# Side-chain changes in a minibinder directed at a DUF423-domain protein

The surface covered by the binder was a largely helical, hydrophobic face of a DUF423-domain-containing protein from Monodopsidaceae, bordered by basic residues and a C-terminal loop. The binder, a 93-residue miniprotein, lay across this face with its first two helices. All structures and binding outcomes described here were computed, not measured.

Target sequence: MVFQALGGISMATSVGLGAYGAHGLASRLKELEKAQIPPASTTASPHEVWSRANAYQQLHSLGLLLTPLLSQPHSKLRALAGFSFSSGIVLFSGGLYAATWTGNRQLSSGAPFGGVAFMIGWVALAVARRRPLSTPKPAL

Starting binder sequence: SPYLAYIGIAKILYDIAQDIRRGKGSEEERRELRSLIKTIFTLMAGGSAFANPELGRKIYQAVADAPDTDEAIEKLAAKVLKLLQEAEAEAAS

Folding the sequences together gives this model.
């Protein structure tokens, strides 16, 4: 239940953030330029960074929605996948959005951690589609 | 901080390691879960190395040194959790 709600909320906010990237970000970037604040990234444009953050948020919001569909209720592997996807979205996409919007590169320093958290979530789901653990001992 | 995310993940893995240490699951299922735990800590070592190369090395070495037994994997999970908590505390100070 919780990961379905988080995935839905994250997907909904990703739509809004995508619209902002298309229609609002350019004005913000002009404000940063007038303030002589250089872009946070030196290897990609601010729009490219925003779009990547948005795409990964959407993909891993779907990962959150998949988590209860591909795992047993109350399983620790469900918690592992859901927490990993959630923290990945915050660190990777949240960090990249924040760094782009402010010009402060330090806000994206957690993005590599978030990328690995995404990987952990998918690895956890690969195992979680298996049956629950066998009962260790039959009743006498 | 990014260490808090990894601490959360490591706590869940420690709970899983305790389950298999207590005999939960078949031998094949426990072997699979031991492999999963080692894989995830290896990924965390790589991710940690971006900001903290010493932490990355310590986690990687702990994984490499752990025998493939339920007891050793529980000890590994406890050790990695402690390493992450120490790194978080140092970064917060």
């Amino acid at each position: 239940m919780v990961f379905q709600a988080l995935g839905g909320i994250s997907m909904a906010t990703s739509v809004g953030l995508g619209a902002y990237g298309a229609h609002g970000l350019a004005s913000r970037l002009k404000e940063l330029e007038k303030a002589q604040i250089p872009p946070a990234s030196t290897t990609a444009s601010p729009h490219e960074v925003w779009s990547r953050a948005n795409a990964y948020q959407q993909l891993h919001s779907l990962g959150l929605l998949l988590t209860p569909l591909l795992s047993q209720p109350h399983s620790k592997l469900r918690a592992l996948a859901g927490f990993s996807f959630s923290s990945g979205i915050v660190l990777f996409s949240g960090g990249l959005y924040a760094a782009t919007w402010t010009g402060n590169r330090q806000l994206s320093s957690g993005a590599p951690f978030g990328g690995v958290a995404f990987m952990i979530g998918w690895v956890a789901l690969a195992v979680a589609r298996r049956r629950p653990l066998s009962t260790p001992k039959p009743a006498l | 901080s990014p260490y808090l995310a990894y601490i959360g993940i490591a706590k869940i893995l420690y709970d899983i390691a305790q389950d298999i240490r207590r005999g939960k699951g078949s031998e094949e299922e426990r072997r699979e879960l031991r492999s999963l735990i080692k894989t995830i800590f290896t990924l965390m070592a790589g991710g940690s190395a971006f900001a903290n190369p010493e932490l990355g090395r310590k986690i990687y070495q702990a994984v490499a040194d752990a025998p493939d037994t339920d007891e050793a994997i529980e000890k590994l999970a406890a050790k990695v959790l402690k390493l992450l908590q120490e790194a978080e505390a140092e970064a917060a100070s």

Each step introduced one or two binder mutations into the reference, meaning the best design up to that point.

## Helix 1 and the central hydrophobic face

The main finding for I9->V was that it greatly weakened the predicted interaction with the target. In helix 1 of the binder, I9 had packed against target F83, S84 and I120, whereas the valine variant could not be placed reliably. Valine is only one carbon smaller, which suggested that this hydrophobic patch needed the full reach of isoleucine.

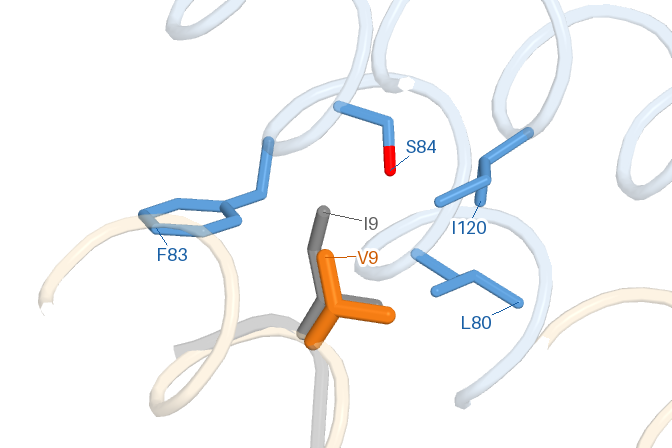
I9->V beside target L80, F83, S84 and I120, with the old side chain gray, the new one orange and the target's residues blue. Dashes in these pictures mark polar contacts in a single prediction; the description keeps to bonds found in a majority of the models.

Swapped into the reference, P2->I severely impaired predicted binding. Binder P2, at the start of helix 1, had rested on target L91 and F113, and no dependable pose emerged after its replacement. The compact, rigid proline ring may have fitted this spot better than a branched side chain.

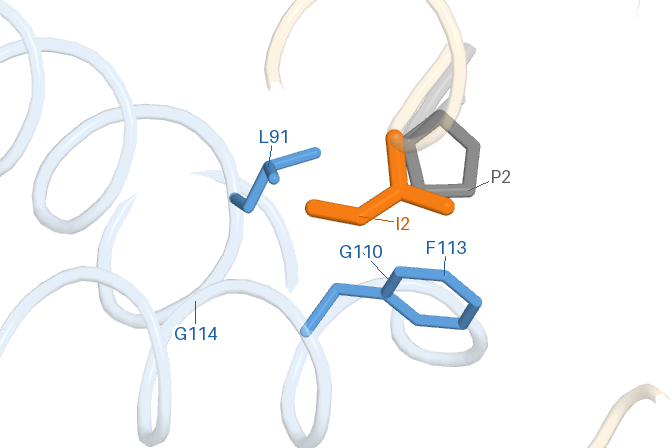
P2->I, with the variant superimposed on the earlier pose, near target L91, G110, F113 and G114.

The D15->E + K58->E change helped predicted binding, and the variant became the reference. Binder E15 lay against target K76 as the aspartate had, while position 58, in binder helix 3, made no lasting target contact in either form. Elsewhere, binder G25 gained a backbone-to-backbone hydrogen bond with target S134, and binder E32 lost its salt bridge to target R130. A longer acid beside the lysine or a more negative net charge could have helped, but the mutations were not tested separately.

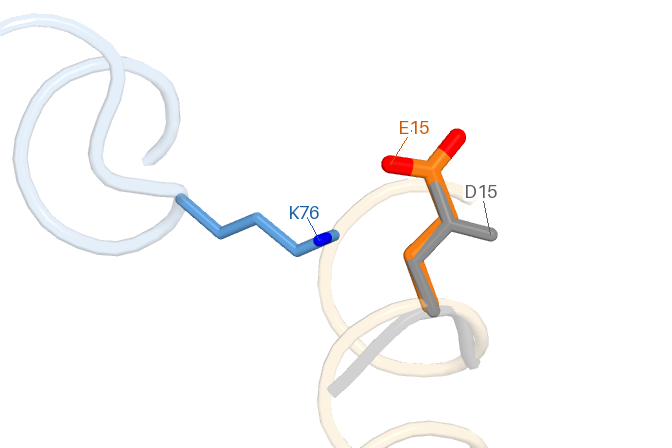
D15->E next to target K76.

By the model's reckoning, the L36->I variant was a weaker binder than the reference. Both side chains packed from helix 2 onto target V123 and V127, and binder I40 even gained a contact with target V123. The contacts therefore did not explain the decline.

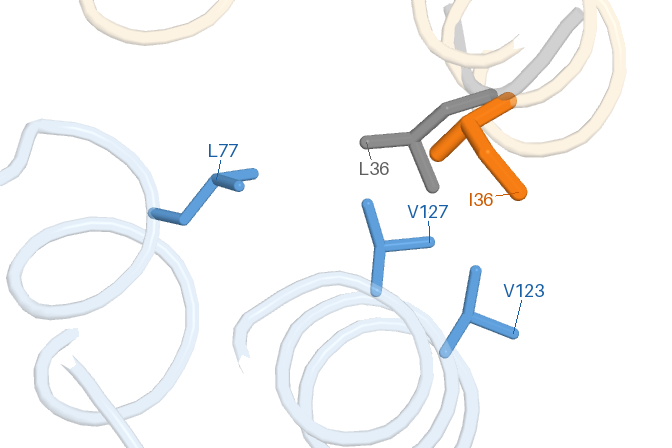
L36->I with target L77, V123 and V127.

In a word, the prediction for I16->Y was worse. Binder I16 had lain against target K76, but the tyrosine met target L133 instead, and the pose shifted. Along helix 1, binder P2, I12 and L13 lost their contacts with target L91, F83 and L80, respectively. The larger ring appeared to be accommodated at the expense of the helix's seating.

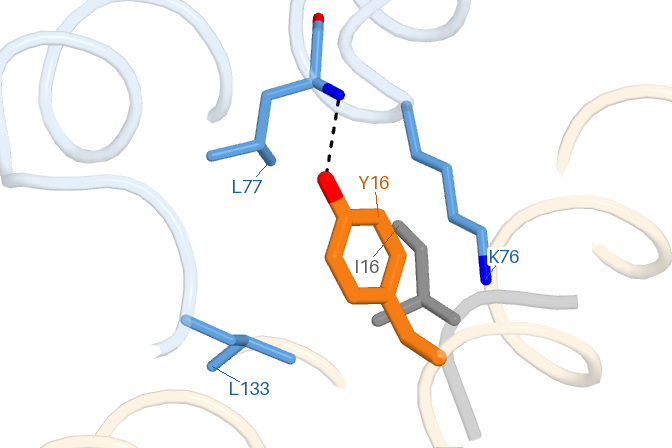
I16->Y with target K76, L77 and L133.

The notable effect of E15->W was a much weaker modelled interaction. The binder's glutamate had packed against target K76, while the tryptophan variant had no well-defined placement. A bulky, uncharged ring was probably a poor substitute for a flexible acid beside this lysine.

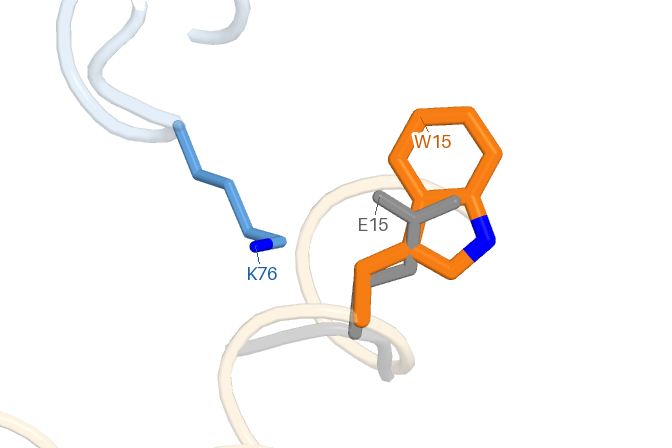
E15->W next to target K76.

## The target's F113 patch and C-terminal loop

Introduced into the reference, Y3->F + K24->S impaired predicted binding. Binder F3 preserved the tyrosine's packing against target F113. In the binder's loop, K24 had grazed target L133, S134 and P136, whereas serine made no persistent contact, and hydrogen bonds from binder G25 and E29 to target S134 disappeared. These losses clustered around the loop, although a cost from removing the tyrosine hydroxyl could not be excluded.

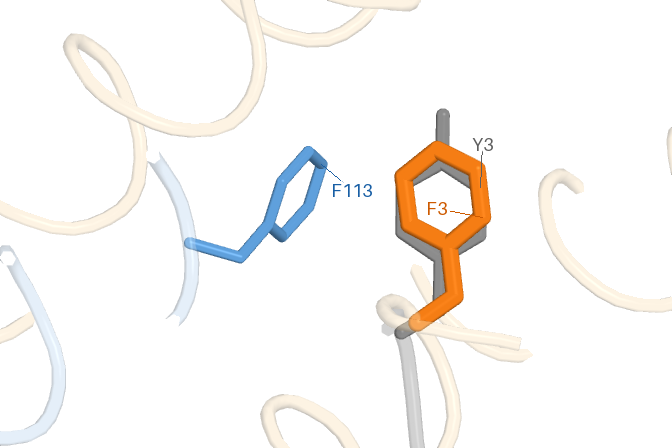
Y3->F beside target F113.

The L33->K + A51->L change hurt predicted binding badly. In binder helix 2, L33 had contacted target L133 and A51 had contacted target F113, but the double mutant could not be positioned with any certainty. A charge at a hydrophobic contact, crowding at the phenylalanine, or both may have been responsible.

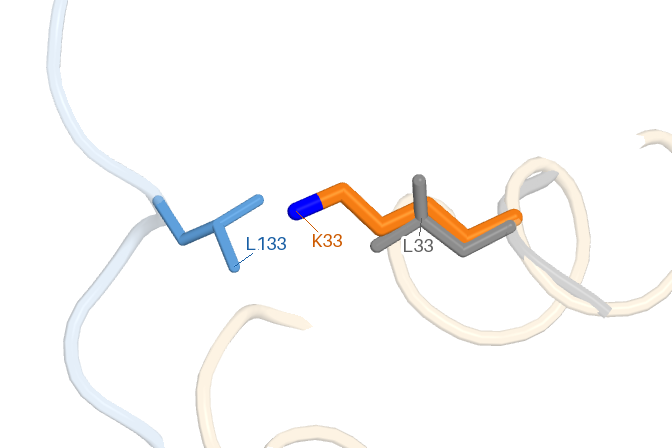
L33->K, with the variant overlaid on the earlier pose, beside target L133.

The model rated the E29->R variant a far stronger binder than the reference, which it replaced. In helix 2, binder E29 had packed against target L133 and S134 and formed hydrogen bonds with the latter. Arginine instead hydrogen-bonded to the backbone of target V127 and lay against target R129, while the bond between binder G25 and target S134 was lost. Arginine is a good donor to backbone carbonyls, and this anchoring, together with the new packing, plausibly outweighed the closeness of two positive charges.

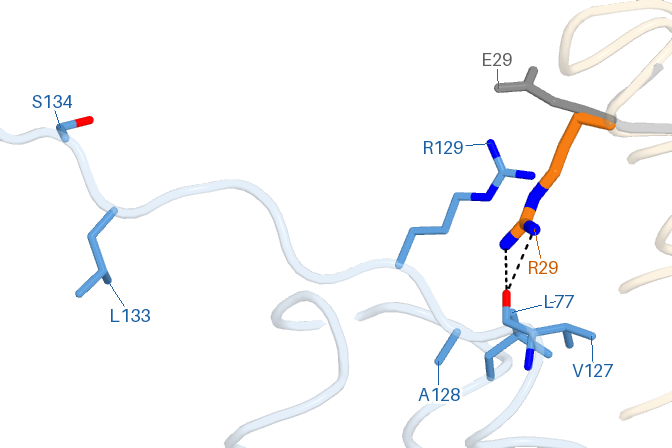
E29->R among target L77, V127, A128, R129, L133 and S134.

Put briefly, the computed outcome of Y3->D was far worse. Binder Y3 had set its ring against target F113, and the aspartate variant yielded no trustworthy pose. A short, charged side chain presumably could not replace this aromatic packing.

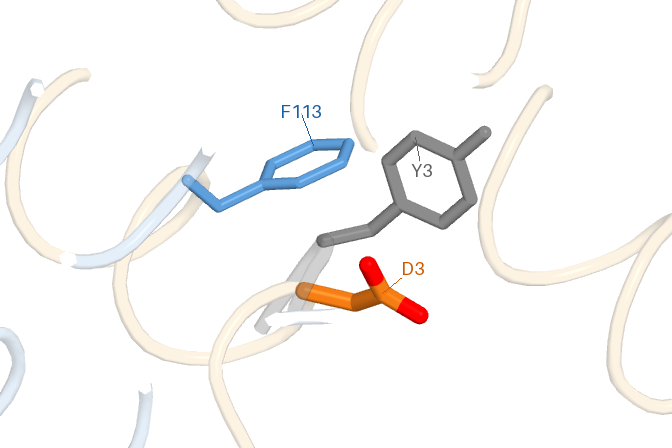
Y3->D, with the variant superimposed on the earlier pose, beside target F113.

The main finding for L33->A was that it sharply weakened the predicted interaction. In the current reference, binder L33 packed against target L77. The alanine variant adopted a different pose, in which its methyl group only brushed target L69. The leucine's nonpolar bulk thus seemed to help hold the binder in place.

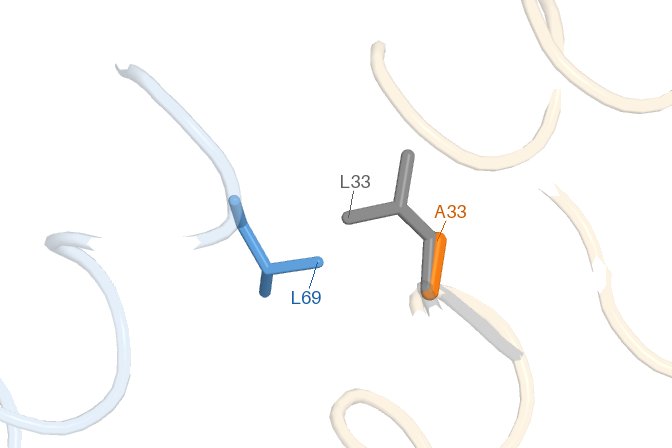
L33->A, with the old binder overlaid on the new pose, near target L69.

Swapped into the reference, Y6->F greatly boosted predicted binding and was carried forward. This helix 1 position packed against target F113 and V116 both before and after, so the gain involved no new partner. Because the residues differ only by a hydroxyl, a likely reason was that phenylalanine avoided placing a polar group in hydrophobic surroundings.

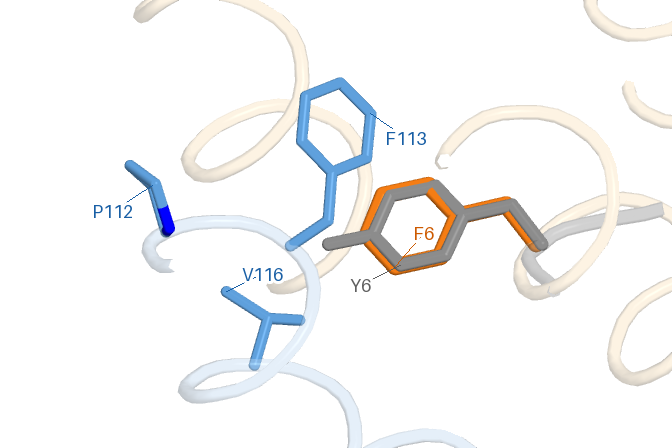
Y6->F with target P112, F113 and V116.

The P2->F change hurt predicted binding. Binder P2 had contacted target L91, G110 and F113, and phenylalanine kept these partners while adding target S109. Wider contact was thus no guarantee of improvement. As with isoleucine, the loss of proline's compact shape or backbone restraint may have mattered more.

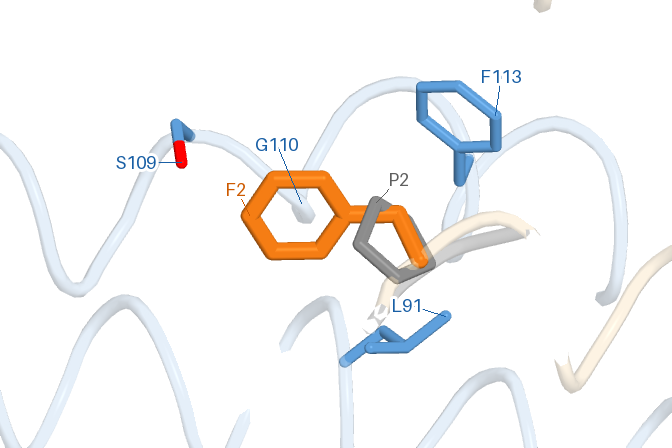
P2->F with target L91, S109, G110 and F113.

By the model's reckoning, the P2->L + E15->Y variant was a much weaker binder than the reference. Binder L2 retained target F113 and reached S109, but gave up target L91 and G110. Binder Y15 still packed against target K76, though without a complementary charge, and binder I12 lost its contact with that lysine. Both positions had responded poorly to larger residues before, so neither mutation could be singled out.

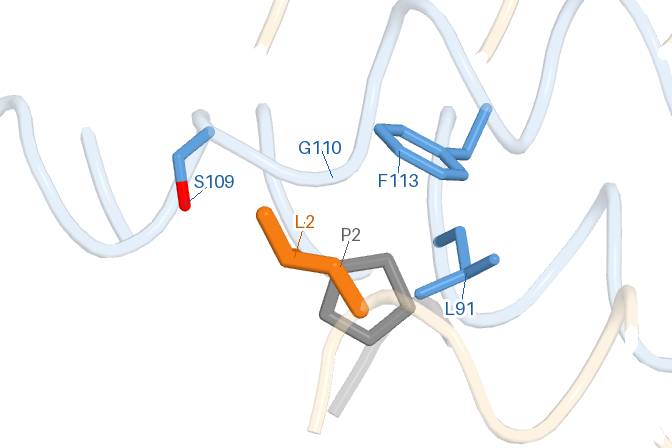
P2->L with target L91, S109, G110 and F113.

## The contact face of helix 2

In short, the prediction for G47->Y was far worse. Binder G47 had made only glancing contact with target F113 and V116. Tyrosine packed against target P112 and V116, but binder F50 lost its contact with target P112, and binder P2 its contact with target L91. The absence of a side chain had probably allowed a close approach that the ring obstructed.

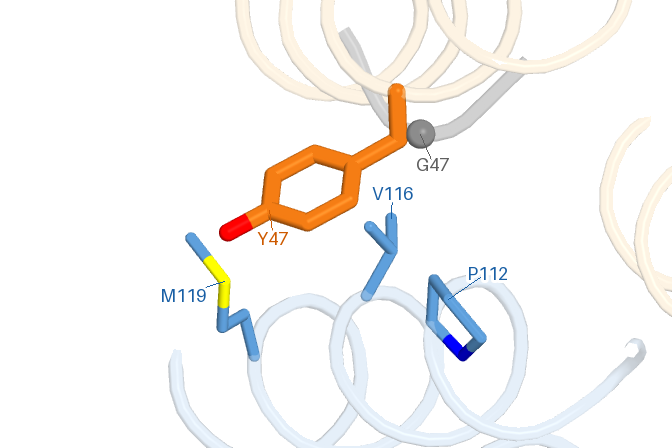
G47->Y with target P112, V116 and M119.

The notable effect of E32->W was a weaker modelled interaction. Binder E32 had rested against target V127, whereas tryptophan found no stable partner. Packing was also lost between binder R29 and target R129, and between binder M44 and target I120. The indole apparently disturbed the fit of helix 2 without contributing a contact of its own.

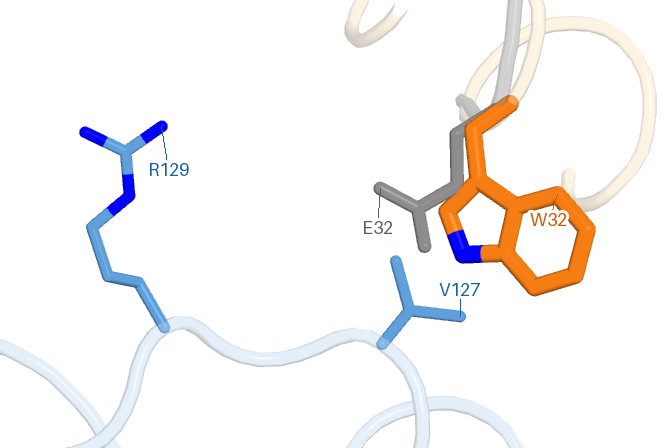
E32->W near target V127 and R129.

Introduced into the reference, L33->Y severely impaired predicted binding. Binder L33 had packed against target L77 and L140, and tyrosine kept the former while exchanging the latter for target L133. Binder K24 gained a contact with target S134, but binder R29 lost both its hydrogen bond to target V127 and its packing against target R129. Taken with the alanine result, this suggested that position 33 needed a medium-sized hydrophobic residue that did not displace the nearby arginine.

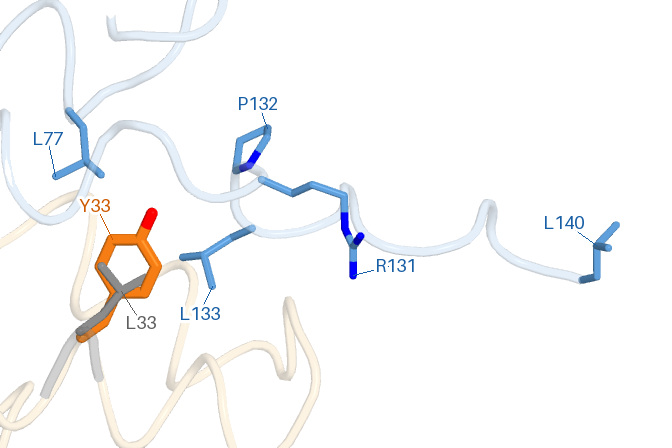
L33->Y among target L77, R131, P132, L133 and L140.

## The interface as a whole

The best design carried D15->E + K58->E + E29->R + Y6->F. It was predicted to bind far better than the starting design, and its interface was modelled with confidence.

Final binder sequence: SPYLAFIGIAKILYEIAQDIRRGKGSEERRRELRSLIKTIFTLMAGGSAFANPELGREIYQAVADAPDTDEAIEKLAAKVLKLLQEAEAEAAS

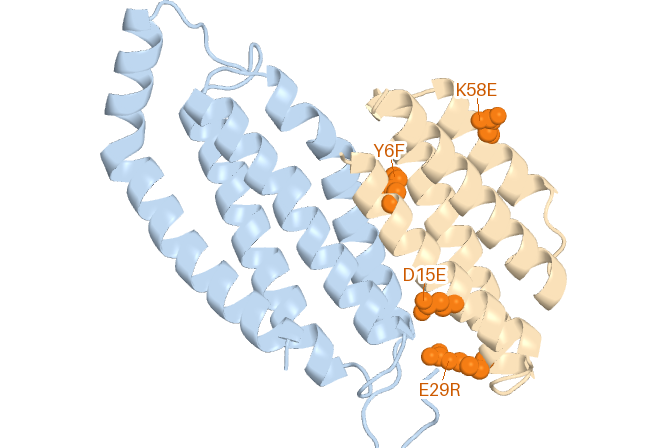
The final complex, with the target pale blue, the binder pale orange and the side chains that differ from the start as orange spheres.

The predictions favored a closely fitted hydrophobic face. Around target F113, this meant a binder with proline at position 2, tyrosine retained at 3 and phenylalanine at 6, with G47, F50 and A51 left in place. In the center, isoleucine was preferred at binder position 9, against target F83, S84 and I120, and leucine at binder positions 33 and 36. Binder I12, L13, I40, L43 and M44 completed this face but were not varied.

At the margins, the predictions favored arginine at binder position 29, where it reached the backbone of target V127, and glutamate over tryptophan at 32. Target K76 was best served by binder I16 alongside the acids E15 and D19, the last forming a salt bridge that was never tested by mutation. The changes to avoid, according to the models, were shortening binder I9 or L33, replacing its P2, putting a charge on its hydrophobic contacts, and introducing large aromatic rings at its positions 15, 16, 32, 33 or 47.